An isoleucine, set in a strand just before a short loop, was the most distinctive residue of this site on 50S ribosomal protein L21 from Candidatus Legionella polyplacis. Three side chains of the starting binder, a 122-residue nanobody, converged on it.

Target sequence: MNAVILLGGKQYSIKIGDLLIVELLSVKIKKELNIKDVLLIFDNNKCLIGNPFVQNSFVKIKILEHLKHDKITVLKFKRRKHYIKRFGHRQCCTKIQVLDINYNNS

Starting nanobody: QVQLAESGGGLVQAGGSLRLSCAASGRDFDPIALGWFRQAPGKERDFVAGIVFVDGETYYADSVKGRFTITRDNYKNTLYLQMDSLKPEDTAVYYCKGLFLNRRSGRPPAVWGQGTLVTVSS

All structures and binding outcomes described here were predicted, and none was measured. Numbering runs sequentially along each chain, without an antibody scheme.

The isoleucine, Ile49, belonged to a hydrophobic surface of the target that also included Val4, Leu6, Leu39, Leu40, Phe42, Cys47 and Pro52. Polar residues, among them Asn2, Gln11, Ser13, Asn45 and Asn51, completed the site. Each variant carried one change to the nanobody and was compared with the parent sequence, meaning the best design up to that point.

The first change, G106R, replaced a CDR3 glycine that had no steady contact with the target. The variant behaved in the prediction as a binder equivalent to the parent sequence. The arginine found no lasting partner either, which probably explained why so large an addition mattered so little.

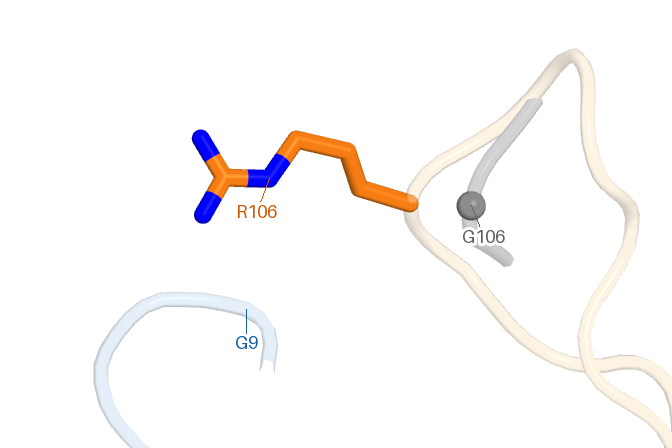
G106R near target Gly9, with the old residue in gray, the new side chain in orange and the target in blue. These views use one predicted model apiece and draw its polar contacts as dashes; the text follows the consensus of the predictions, so the two can differ.

D55N removed the charge from a CDR2 aspartate that hydrogen-bonded to target Ser13. This variant was predicted to engage the target about as strongly as the parent sequence did. Asparagine kept the bond, suggesting that the serine hydroxyl was content with a short polar partner, charged or not.

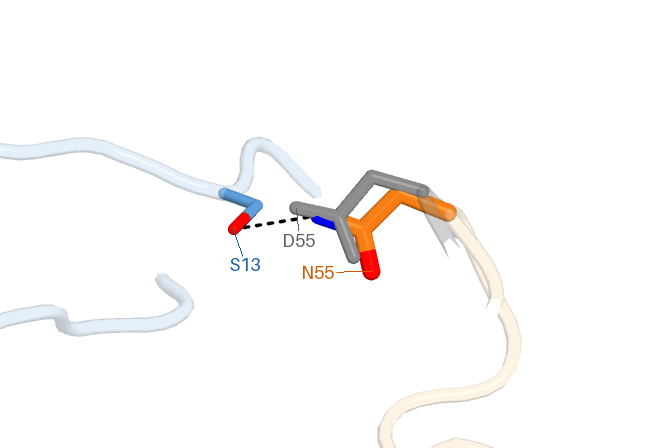
D55N beside target Ser13.

A110Q lengthened a CDR3 alanine that rested against target Asn51. The modelled complex was about as stable as before. The glutamine lay against target Ile49 instead, while binder Pro108 lost touch with target Leu39, so contacts seemed to have been exchanged without net gain.

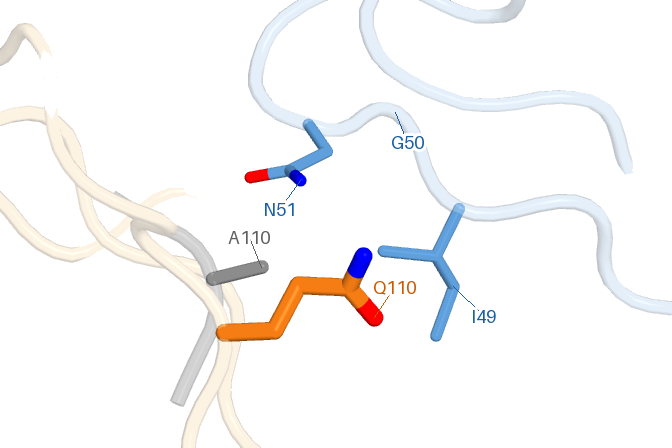
A110Q with target Ile49, Gly50 and Asn51.

V52Y put an aromatic ring in place of the CDR2 valine that met target Val4. With this change, predicted binding came out weaker than for the parent sequence. No reliable bound arrangement emerged, so crowding of a space suited to valine was only a plausible explanation.

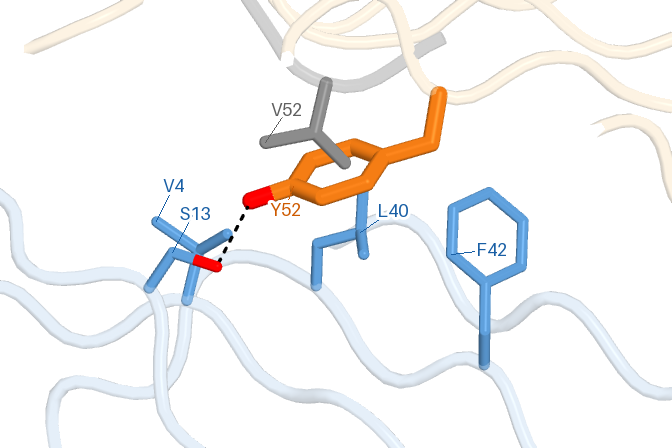
V52Y with target Val4, Ser13, Leu40 and Phe42.

Y59W exchanged a CDR2 tyrosine that lay against target Asn2 and Phe42 and hydrogen-bonded to the former. The mutant looked like a step backward in the model. Its placement on the target was uncertain, but tryptophan lacks the hydroxyl, and its broader ring may have fitted poorly beside Phe42.

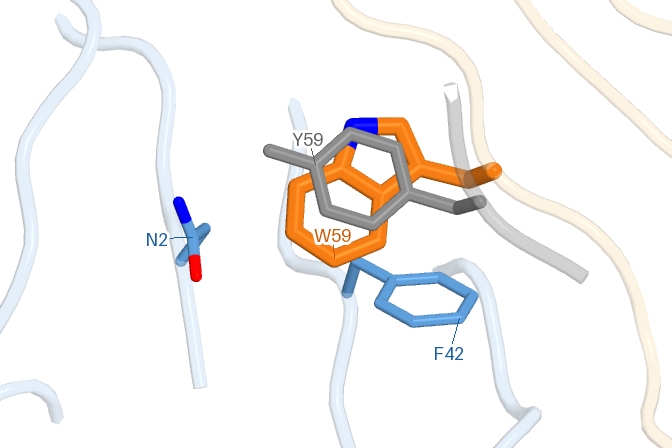
Y59W with target Asn2 and Phe42.

A110W brought the largest side chain to the alanine position beside target Asn51. The variant was predicted to behave as a compromised binder, and it could not be positioned with confidence. A rigid indole may have been unable to turn aside from the target loop as the flexible glutamine could.

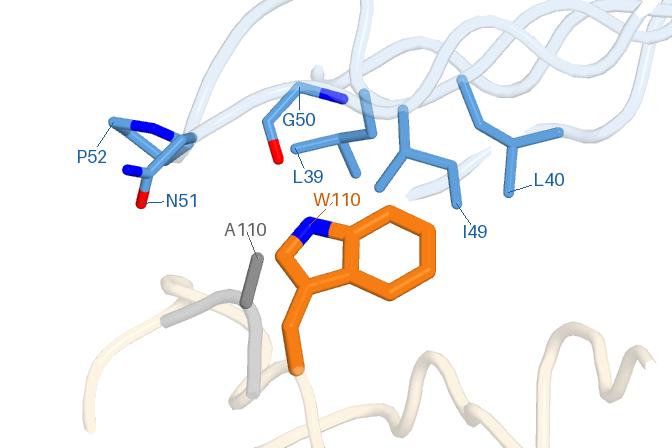
A110W with target Leu39, Leu40 and Ile49 through Pro52.

K97R altered a CDR3 lysine that leaned on target Ile49. In the calculation, this variant held the target about as well as the parent sequence did. Arginine preserved the contact, presumably because both residues offer a hydrocarbon stem for the isoleucine and end in a positive charge.

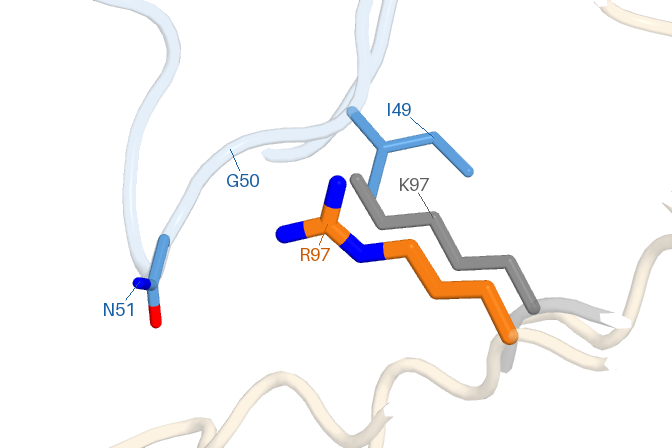
K97R with target Ile49, Gly50 and Asn51.

E57K reversed the charge of a CDR2 glutamate that made no persistent contact with the target. The complex was predicted to be more stable, and the variant became the parent sequence. The lysine only grazed target Asn2, too little to account for the gain. A more favorable electrostatic environment at the rim was possible but unproven.

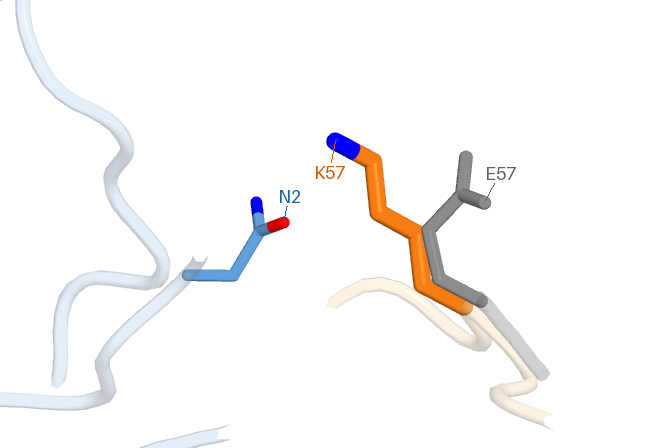
E57K near target Asn2.

L99W enlarged a CDR3 leucine that bridged target Leu39 and Ile49. Computed binding came out weaker than for the parent sequence. The tryptophan reached target Leu40, Cys47 and Ile49 but left Leu39, and binder Leu101 and Pro109 picked up target Leu6 and Asn51, respectively. Meanwhile binder Ile32 lost target Gln11, Phe37 lost Ile49, and Pro108 lost Pro52. The ring appeared to win its contacts by disturbing those of its neighbors.

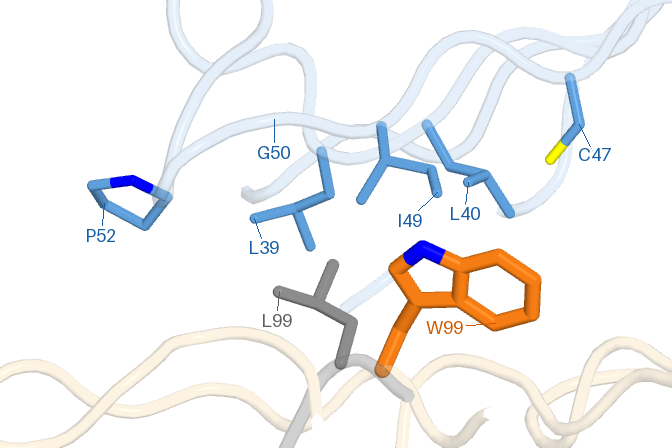
L99W with target Leu39, Leu40, Cys47, Ile49, Gly50 and Pro52.

I32F replaced a CDR1 isoleucine that sat against target Gln11 and Leu39. In the prediction, this mutant looked like a large step backward. No trustworthy model of the complex resulted, although a flat phenyl ring might well have been too big for a space that isoleucine already filled.

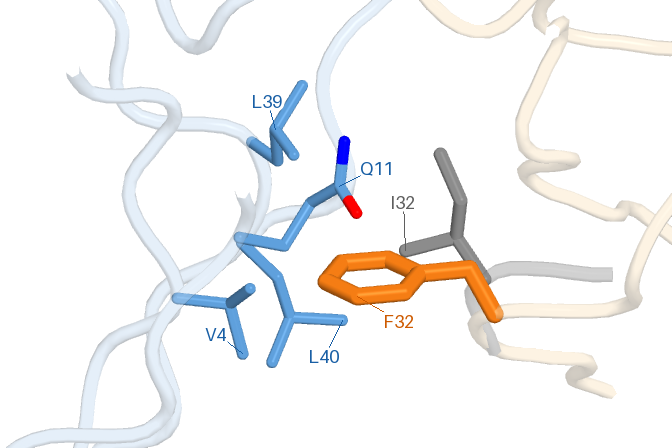
I32F with target Val4, Gln11, Leu39 and Leu40.

L99I changed only the branching of the binder leucine between target Leu39 and Ile49. The variant behaved as a poorer binder in the model. Isoleucine retained both partners, and binder Lys97 even gained a hydrogen bond to the backbone of target Ile49, so the contacts did not explain the loss. Together with the tryptophan result, it suggested that leucine's particular shape mattered.

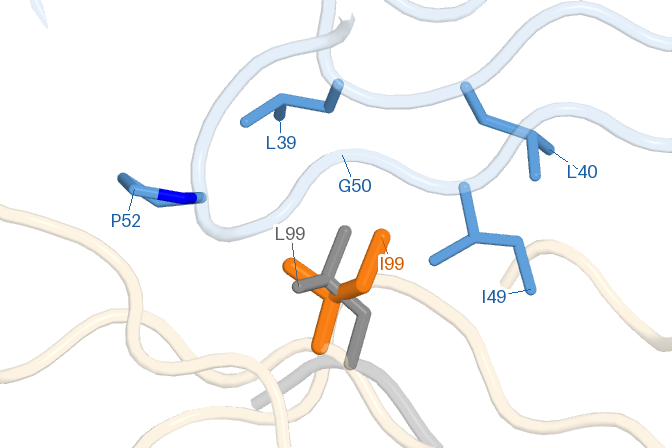
L99I with target Leu39, Leu40, Ile49, Gly50 and Pro52.

D55K substituted a long, positive side chain for the binder aspartate bonded to target Ser13. This variant was predicted to engage the target less strongly than the parent sequence did. The lysine had no stable partner, and the nanobody shifted. Binder Ala33 now met target Ile49, Val52 met Leu40, and Tyr59 hydrogen-bonded to the Asp43 backbone, but binder Ile32, Phe37 and Phe47 parted from target Leu39, Ile49 and Phe42, respectively. Since asparagine had been tolerated, the missing serine bond or the added length and positive charge seemed likelier causes than loss of the acid itself.

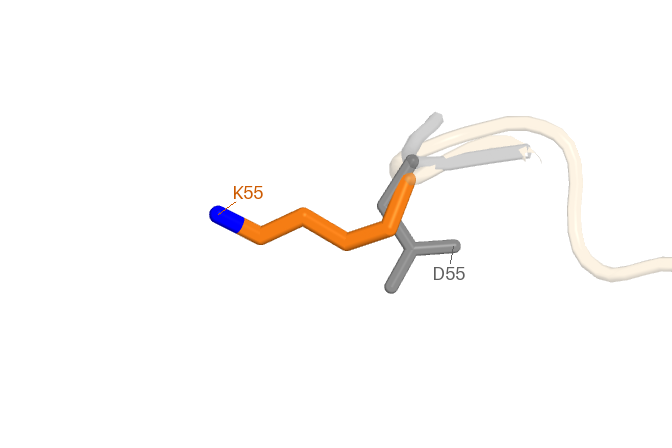
D55K with the old binder laid onto the new pose, and no target residue close enough to be drawn.

L101M replaced a CDR3 leucine that had no consistent hold on the target. The modelled complex was more stable, and the change joined E57K in the parent sequence. Methionine brushed target Leu6 and Gln11. Its longer, unbranched chain may have reached the edge of the hydrophobic surface more easily, though the contacts were faint.

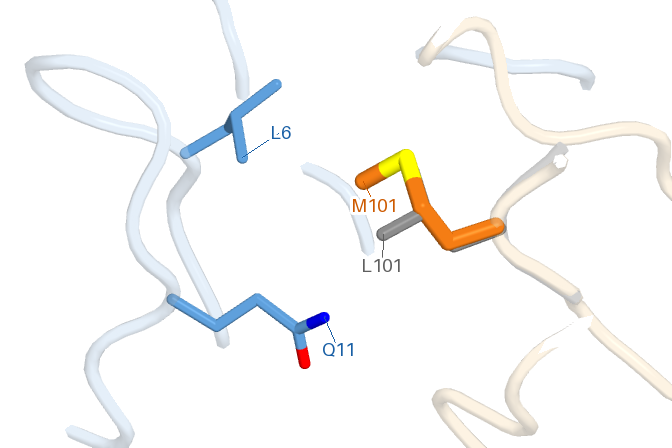
L101M with target Leu6 and Gln11.

V54I added one carbon to a CDR2 valine that, in this parent sequence, touched target Gln11. Predicted binding came out about equal. The isoleucine spread across target Gln11, Tyr12 and Ser13, but covering more of this largely polar stretch apparently earned little.

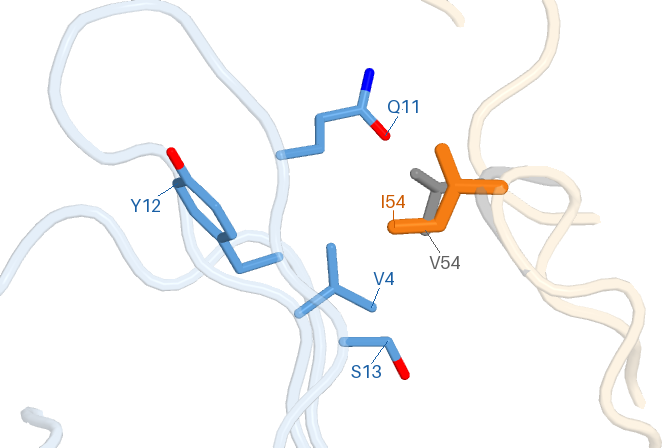
V54I with target Val4, Gln11, Tyr12 and Ser13.

A110V added two methyl groups to the binder alanine next to target Asn51. The mutant looked like a setback in the calculation. Valine kept the contact, leaving no obvious cause. Because the longer glutamine had been tolerated and tryptophan had not, stiff bulk near the backbone seemed more troublesome than length.

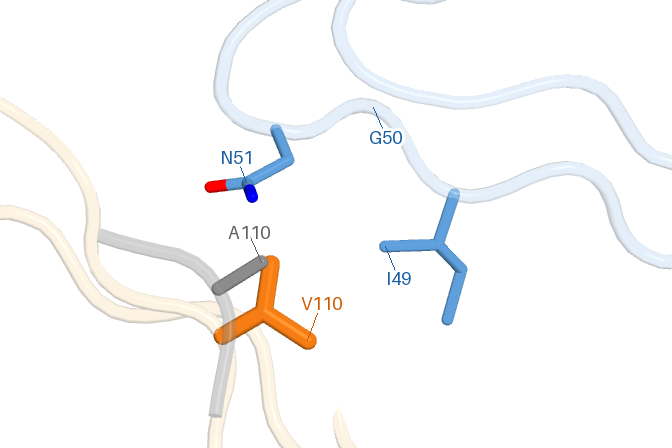
A110V with target Ile49, Gly50 and Asn51.

Y59Q removed the ring of the binder tyrosine, which at this stage lay against target Asn2 and Phe42 without its earlier hydrogen bond. The variant was predicted to behave as a severely compromised binder. Glutamine still touched Phe42 but no longer Asn2. With tryptophan also disfavored, the position appeared to need a ring of tyrosine's dimensions, able to span both residues.

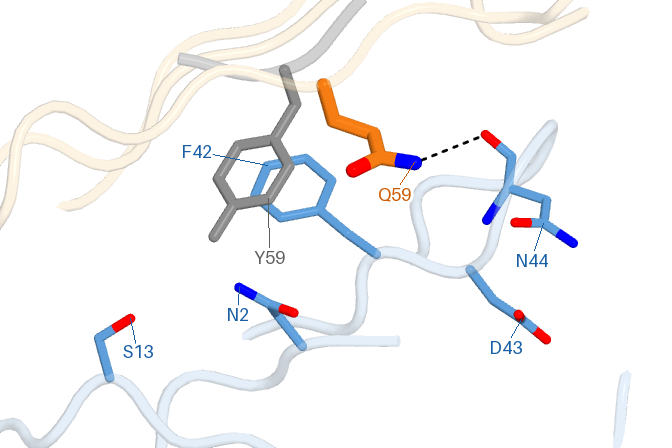
Y59Q with target Asn2, Ser13, Phe42, Asp43 and Asn44.

P108N replaced a CDR3 proline that rested on target Pro52. The modelled variant engaged the target about as strongly as the parent sequence did. Asparagine maintained the contact, implying that the proline ring was not essential there.

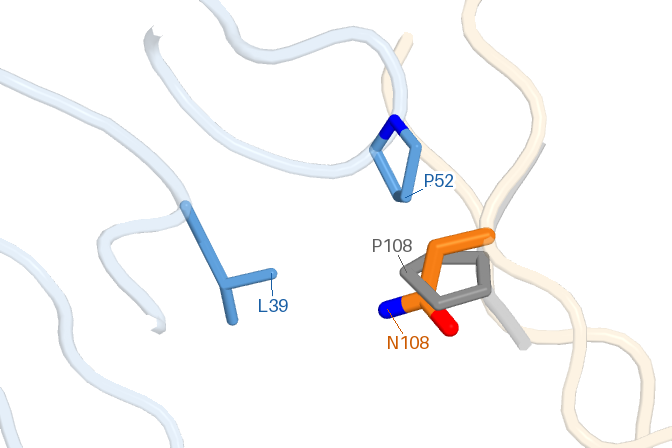
P108N with target Leu39 and Pro52.

P109E placed an acid at the neighboring CDR3 proline, which had no sustained contact with the target. The complex was predicted to be much more stable, and this variant became the parent sequence. The glutamate itself only skimmed target Pro52, but binder Lys97 gained hydrogen bonds to target Asn51 and the Ile49 backbone. Binder Val52 traded target Phe42 for Leu40, and binder Phe37 lost target Cys47. The benefit was probably indirect: removing the proline may have let CDR3 settle, or the new charge may have helped orient Lys97.

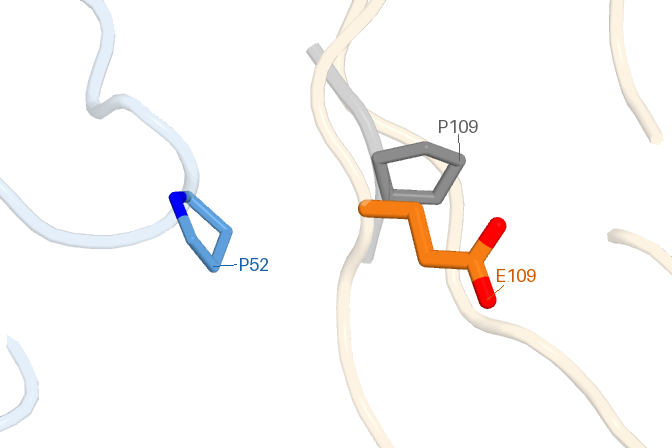
P109E near target Pro52.

V54I was then tested in this new background, where the binder valine still touched target Gln11. Once again the predicted effect was negligible. The isoleucine covered target Gln11, Tyr12 and Ser13, while binder Asp55 stopped packing against Ser13, so one side chain seemed partly to take over from another.

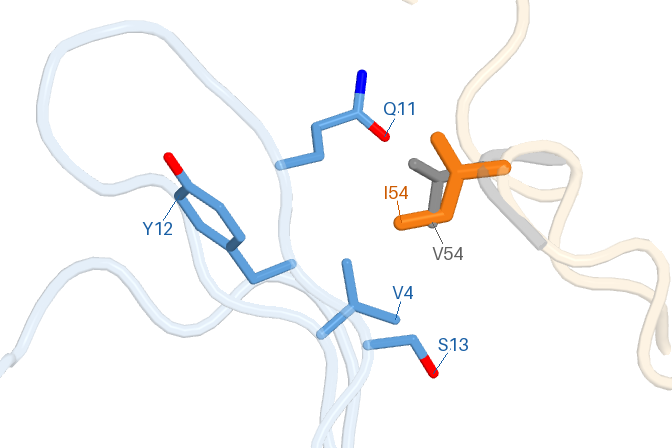
V54I in the later background, with target Val4, Gln11, Tyr12 and Ser13.

The best design overall carried E57K, L101M and P109E. It was predicted to bind far better than the starting nanobody, and its interface was modelled with confidence.

Final nanobody: QVQLAESGGGLVQAGGSLRLSCAASGRDFDPIALGWFRQAPGKERDFVAGIVFVDGKTYYADSVKGRFTITRDNYKNTLYLQMDSLKPEDTAVYYCKGLFMNRRSGRPEAVWGQGTLVTVSS

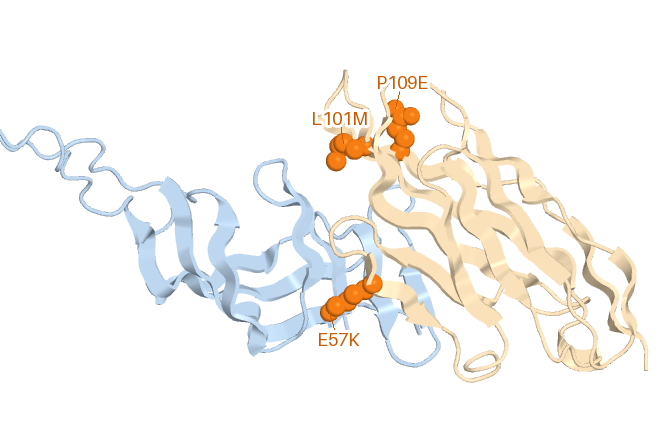
The whole final complex, with the target in pale blue, the binder in pale orange and the side chains that differ from the start as orange spheres.

The predictions favored a binder that covered the target's hydrophobic strands with closely fitted side chains. Binder Ile32, Val52 and Leu99 supplied aliphatic contacts, with Ile32 on target Leu39 and Gln11, Val52 on Val4 and Leu40, and Leu99 on Leu39, Ile49 and Pro52. Target Phe42 was best served by tyrosine at binder position 59. Framework Phe37 and Phe47, never varied, covered target Ile49, Phe42 and Cys47, and the equally untested Asp62 hydrogen-bonded to target Asn45. A short polar residue at binder position 55 suited target Ser13, while Lys97 both packed against target Ile49 and hydrogen-bonded to its backbone, that of Gly50, and Asn51.

The predicted gains all came from positions that initially had no steady contact, with lysine at 57, methionine at 101 and glutamate at 109. The models argued against aromatic bulk at binder positions 32, 52, 99 and 110, branching next to the backbone at 99 and 110, lysine at 55, and either tryptophan or glutamine at 59. They favored preserving the fitted center and adjusting the residues around it.